Nanobody mutations at the surface of a SirA-like protein

A glutamate, flanked by isoleucine and valine in a β-strand, is the most distinctive residue of the site examined here. The target is a putative SirA-like protein from Pseudomonadota, possibly a single domain of it, and the binder is a 121-residue nanobody. All structures and binding outcomes are predictions, with no experimental measurements behind them.

Target sequence: MTVDQNQKIDAEVNACGLHCPLPVLRLKKALSSLQSGQIVKVRVTDPQSVRDFAAFAKQAGHQMIEVRAQDGEWSVLIQKS

Starting nanobody: QVQLQESGGGLEQPGGSLRLSCATSGVDFELARMGWYRQAPGKQRELVATFSRGGRTDYADFVEGRFTISRDNAKNTVYLQMNGLRPEDTAVYYCHALFRDPDSGVKMHYWGQGTQVTVSS

Modelled complex:
Amino acid sequence: MTVDQNQKIDAEVNACGLHCPLPVLRLKKALSSLQSGQIVKVRVTDPQSVRDFAAFAKQAGHQMIEVRAQDGEWSVLIQKS
Amino acid sequence: QVQLQESGGGLEQPGGSLRLSCATSGVDFELARMGWYRQAPGKQRELVATFSRGGRTDYADFVEGRFTISRDNAKNTVYLQMNGLRPEDTAVYYCHALFRDPDSGVKMHYWGQGTQVTVSS
Repeated sequence: MTVDQNQKIDAEVNACGLHCPLPVLRLKKALSSLQSGQIVKVRVTDPQSVRDFAAFAKQAGHQMIEVRAQDGEWSVLIQKS
Repeated sequence: QVQLQESGGGLEQPGGSLRLSCATSGVDFELARMGWYRQAPGKQRELVATFSRGGRTDYADFVEGRFTISRDNAKNTVYLQMNGLRPEDTAVYYCHALFRDPDSGVKMHYWGQGTQVTVSS
């Protein structure tokens, strides 16, 4: 039996308490520092940000690979294309 | 909107029993892997039991046959029957749902708020 499988996280962004467009801007800034295939973890408390991340990743060609939700907080993993 | 709410925790003596419930909304049991996890203070959250989409149940080794996961599809509820409780079972127990979002294919993890189980020494 497995506990939550770990992903190698190359960057982490805390965007809790922020609203559009700030969480996406912080995500973009973090991604600019990463190489192709690297993964950023973004934490938010605004559920609209999760939808914004999905749209951004789709448009930019990145892959949103995982979303975790608990207690009004979302953690989103995005892999840079 | 997905919600998971655990209940049924409490204080018990060694050898006692508890039945945990996880009431769900927004979860399609035909598509989700349901599970129970626990976390003791200062420890990592660890898997206790899972109920897979195909009905297969799996348990962590430390369960040693003492716990049983089940579900009632009509009530959208998952259960954990806990027998033979030991002090080391003291932890917060979390309900977990794992499924792929049908539109995006993204792996979605939803957690409940947890229910405390305390077994006195």

Numbering runs sequentially along each chain and follows no antibody scheme. Each trial is compared with the parent, the best design up to that point. All mutations lie in the nanobody's CDR3 loop, and target residues are labeled as such. The starting design cannot be placed on the target with confidence.

In trial 1, K107F with H109K makes predicted binding weaker. The pair puts an aromatic ring in place of one lysine and introduces another lysine two positions along. Neither design docks reliably, so contacts cannot explain the difference.

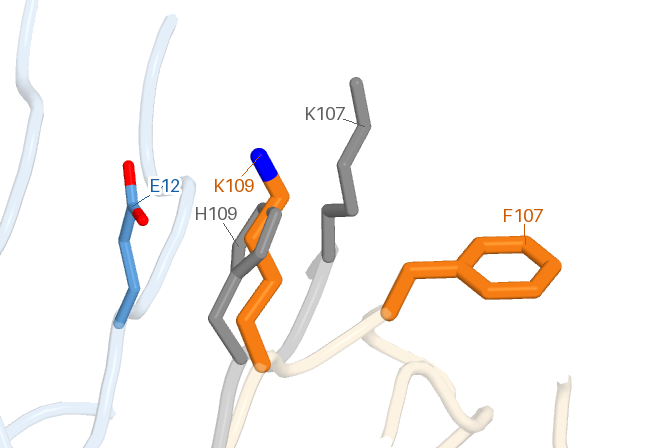
H109K and K107F near target E12, with the old binder laid onto the new pose, old side chains in gray, new ones in orange and target residues in blue. The close-ups each come from a single predicted structure, whose polar contacts are dashed; the text follows the consensus of the predictions, so the two can differ.

In trial 2, S104T with M108F seems to help binding in the model. A defined complex emerges, in which T104 grazes target Q63 and F108 rests against target V67. A rigid ring plausibly covers this hydrophobic strand residue better than flexible methionine, although the trial does not separate the two mutations. Both are carried forward.

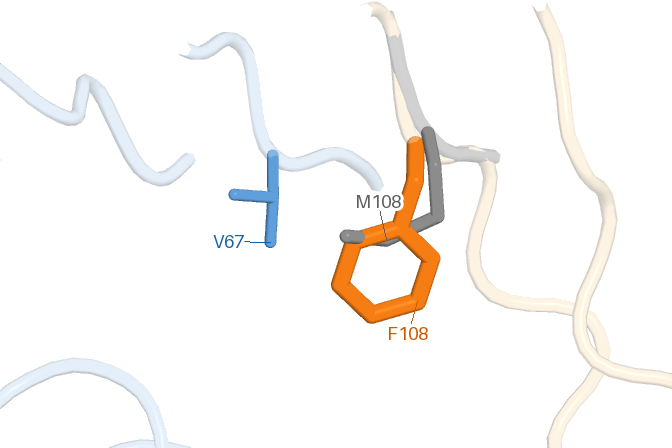
M108F beside target V67.

In trial 3, the predicted effect of F108L on binding is strongly negative. The parent's ring lies on target V67, whereas the leucine variant has no dependable placement. Leucine is also hydrophobic, so the position appears to need the size or flat face of phenylalanine.

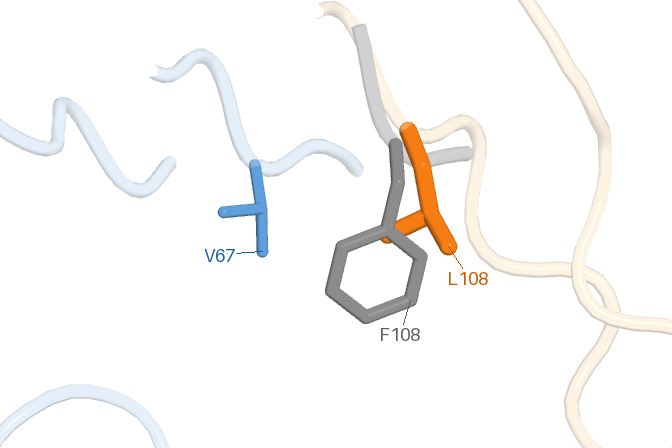
F108L beside target V67.

In trial 4, T104H with H109Y sends predicted binding sharply downward. The parent's T104 meets target Q63 only lightly, but H109 lies against target E66 and R68 and forms backbone hydrogen bonds with target V67 and A69, as in paired β-strands. With both side chains enlarged the pose becomes uncertain, and either mutation could be responsible.

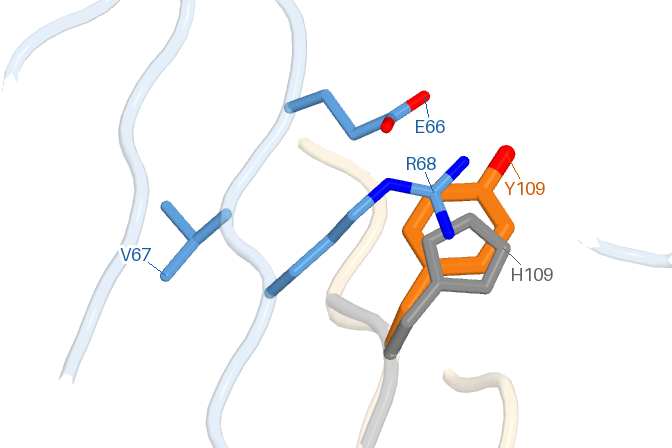
H109Y near target E66, V67 and R68, with the variant laid onto the earlier design's pose.

In trial 5, the binder carrying K107R is predicted to associate more favorably than the parent. Lysine already forms a salt bridge with target E66 and backbone hydrogen bonds with target I65 and V67. Arginine keeps these and also packs against the glutamate, probably because its broad guanidinium group offers more surface with the same charge. K107R is carried forward.

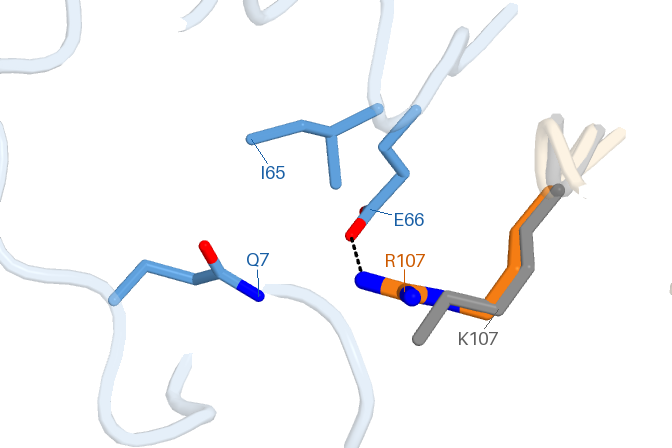
K107R with target Q7, I65 and E66.

In trial 6, V106P with R107N brings a large predicted loss in complex formation. In the parent, V106 sits against target M64 and E66, next to the R107 salt bridge, while the variant finds no settled position. Proline may distort the strand pairing and asparagine lacks the charge, but their effects cannot be separated.

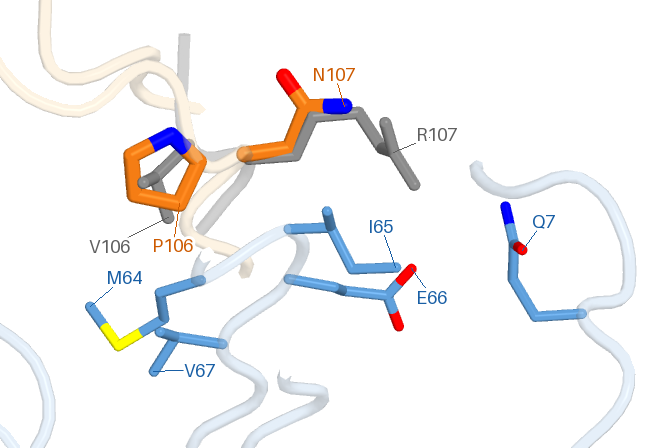
V106P and R107N with target Q7, M64, I65, E66 and V67.

In trial 7, R107Q makes predicted binding much weaker. Glutamine retains the backbone hydrogen bonds to target I65 and V67 but loses both the salt bridge and the packing with target E66. Backbone pairing thus seems insufficient here without a long, positively charged side chain.

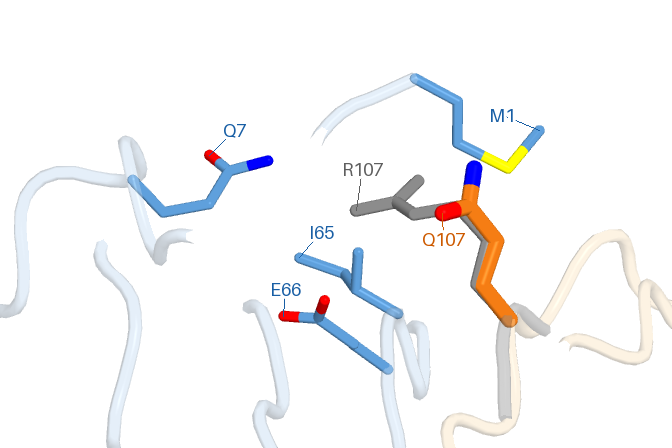
R107Q with target M1, Q7, I65 and E66.

In trial 8, V106I with F108M seems to hurt modeled binding badly. The parent's contacts from V106 to target M64 and E66, and from F108 to target V67, give way to an unresolved pose. Losing the ring fits the F108L result, although the extra carbon of isoleucine may also contribute.

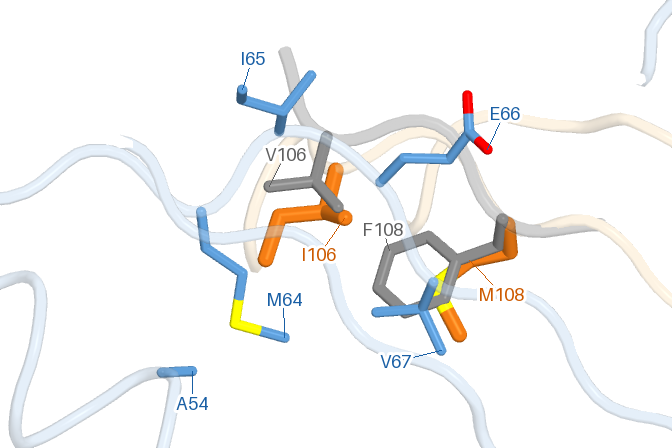
V106I and F108M with target A54, M64, I65, E66 and V67.

In trial 9, the computed effect of G105N with V106F on binding is strongly negative. G105 just brushes target I65 in the parent, and V106 fits against target M64 and E66. The variant cannot be docked with confidence, perhaps because of crowding at either position or the loss of glycine's flexibility.

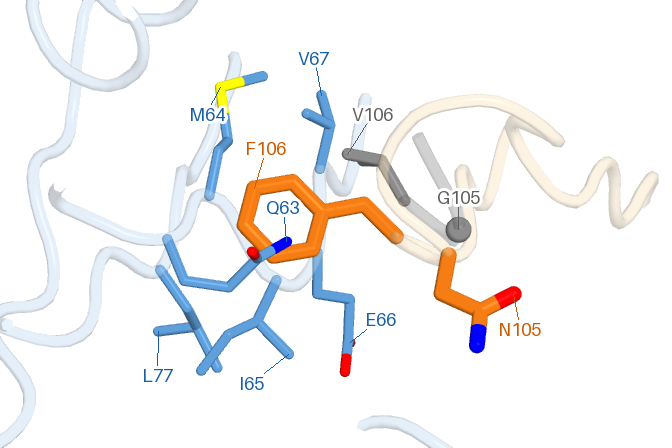
G105N and V106F near target Q63 through V67, with the variant laid onto the earlier design's pose.

In trial 10, H109Y alone moves predicted binding downward. Tyrosine reproduces the histidine's packing on target E66 and R68 and its backbone bonds to target V67 and A69. However, nanobody R107 no longer packs against target E66, which suggests that the larger ring disturbs its neighbor on the same face of the strand.

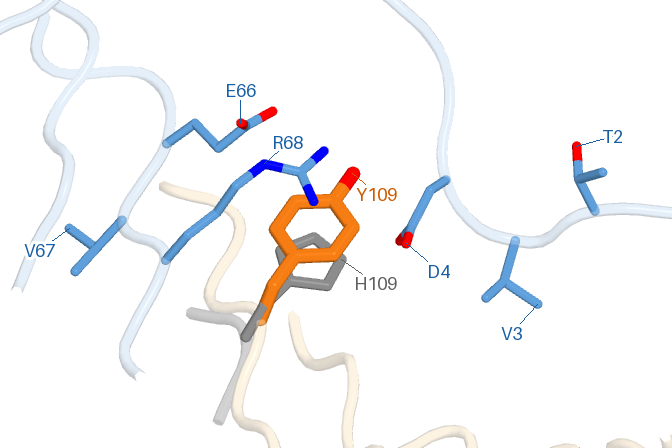
H109Y with target T2, V3, D4, E66, V67 and R68.

In trial 11, the binder carrying R107G and H109Y is strongly disfavored in the prediction relative to the parent. Both original side chains engage target E66, and without them no reliable complex forms in the model. The drop exceeds that for H109Y alone, again pointing to the arginine's importance.

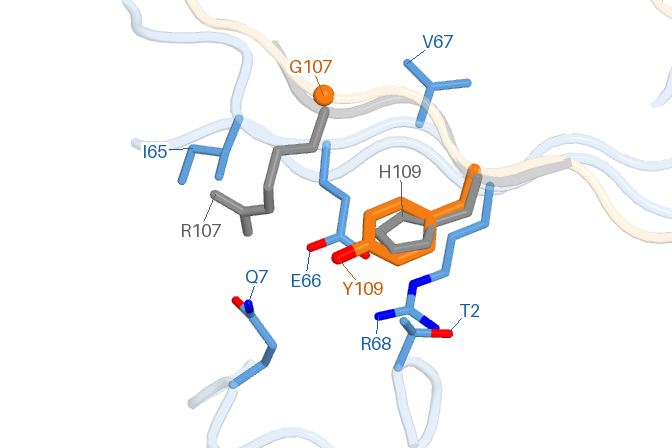
R107G and H109Y near target Q7 and I65 through R68, with the variant laid onto the earlier design's pose.

In trial 12, F108L, now made in the parent containing R107, brings a large predicted loss in complex formation. The ring contact with target V67 is removed and the pose is again uncertain. Arginine at 107 apparently cannot compensate.

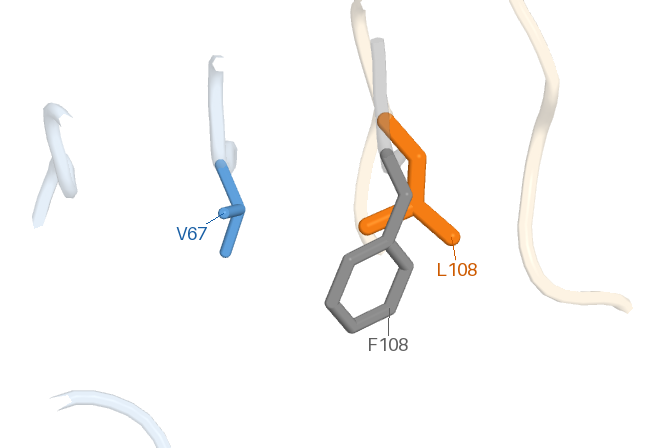
F108L beside target V67.

In trial 13, T104K with Y110W leaves predicted binding about the same. Lysine replaces threonine's light touch on target Q63 with a hydrogen bond involving the backbone, while tryptophan only skims target A69, against which tyrosine packs. A gain and a loss may cancel, or both changes may matter little. The parent is retained.

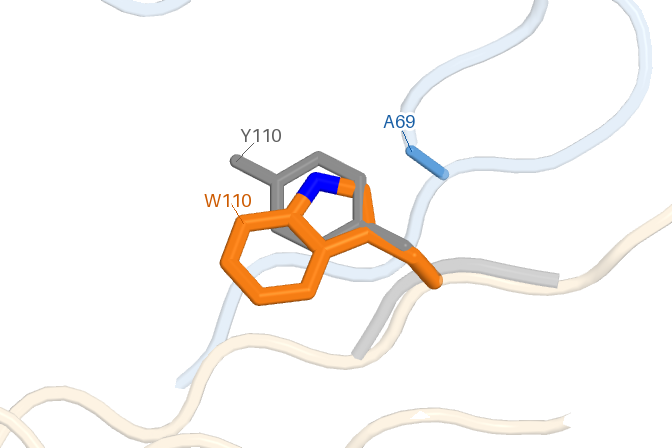
Y110W beside target A69.

In trial 14, L98F with D103E seems to help modeled binding greatly. L98 has no lasting contact with the target, whereas F98 packs against target M1, and R33 in the nanobody's CDR1 now does so too. Position 103 makes no consistent contact with either acidic residue. Covering the hydrophobic N-terminal methionine is the likelier explanation, though neither mutation is tested alone. Both are carried forward.

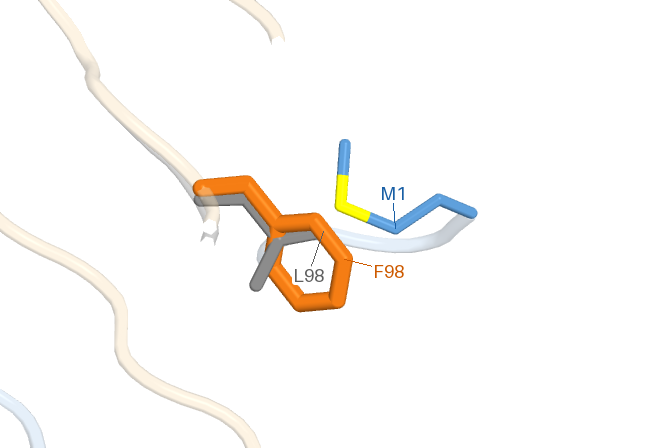
L98F beside target M1.

In trial 15, the predicted effect of F98W with V106Y on binding is strongly negative. The parent uses F98 against target M1 and V106 against target M64 and E66, and the variant has no well-defined placement. Either larger side chain could overfill its space.

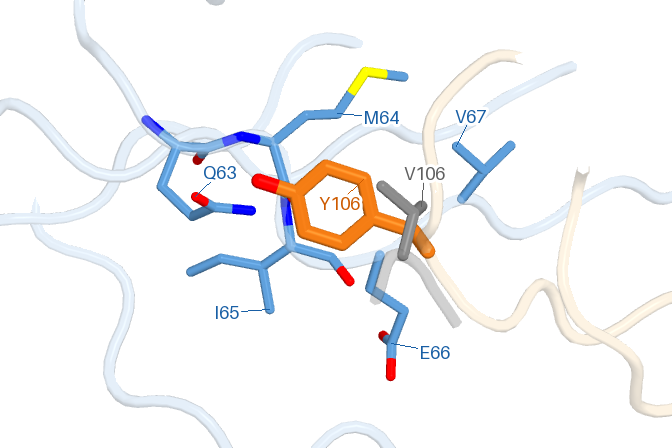
V106Y near target Q63 through V67, with the variant laid onto the earlier design's pose.

In trial 16, R107Y with F108W sends predicted binding steeply downward, and the model no longer settles on a complex. Tyrosine cannot replace the salt bridge to target E66, and tryptophan may fit target V67 less well than phenylalanine. The lost charge could be enough, so the effect of tryptophan remains open.

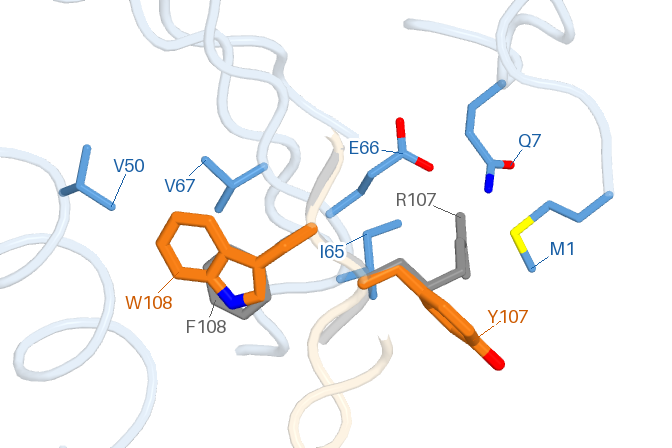
R107Y and F108W with target M1, Q7, V50, I65, E66 and V67.

In trial 17, the binder carrying F98W and G105Q is predicted to associate less favorably than the parent. W98 still packs against target M1, and Q105 grazes target I65 as glycine does, so the contacts do not explain the decline. Because tryptophan at 98 permits a defined pose here, V106Y is the stronger suspect in trial 15.

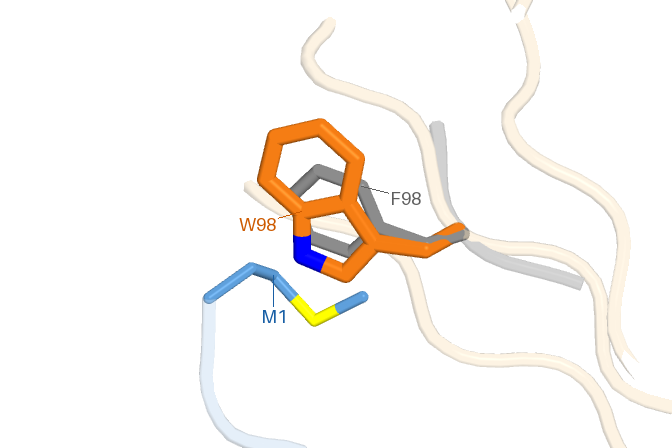
F98W beside target M1.

The best design overall comes from trial 14 and carries L98F, D103E, S104T, K107R and M108F. It has a confidently modeled interface and is predicted to bind far better than the starting nanobody.

Final nanobody: QVQLQESGGGLEQPGGSLRLSCATSGVDFELARMGWYRQAPGKQRELVATFSRGGRTDYADFVEGRFTISRDNAKNTVYLQMNGLRPEDTAVYYCHAFFRDPETGVRFHYWGQGTQVTVSS

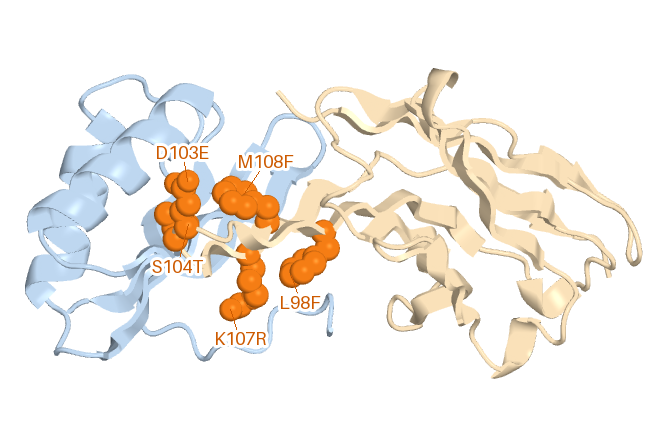
The whole final complex, with the target in pale blue, the binder in pale orange and side chains that differ from the start as orange spheres.

The predictions favor a binder that pairs its backbone with the target strand, here through R107, H109 and framework W111 bonding to target I65, V67 and A69, with G112 reaching target Q70. Along this strand, they favor a long positive side chain at 107 for target E66, with arginine ahead of lysine, and phenylalanine at 108 over target V67. Histidine is preferred to tyrosine at 109, against target E66 and R68. Compact valine at 106 covers target M64 and E66, and Y110 rests on target A69. The target's N-terminus supplies a second, hydrophobic patch, where nanobody F98 and R33 cover target M1, and Y37, H96, H109 and W111 surround target V3.

The predictions argue most clearly against removing the charge at 107 or replacing the ring at 108 with leucine. Larger residues at 98, 105 and 106, and proline at 106, also appear unfavorable, although each is tested only alongside another mutation. Nanobody R45 remains close to the like-charged target R68, a possible repulsion that these trials leave untested.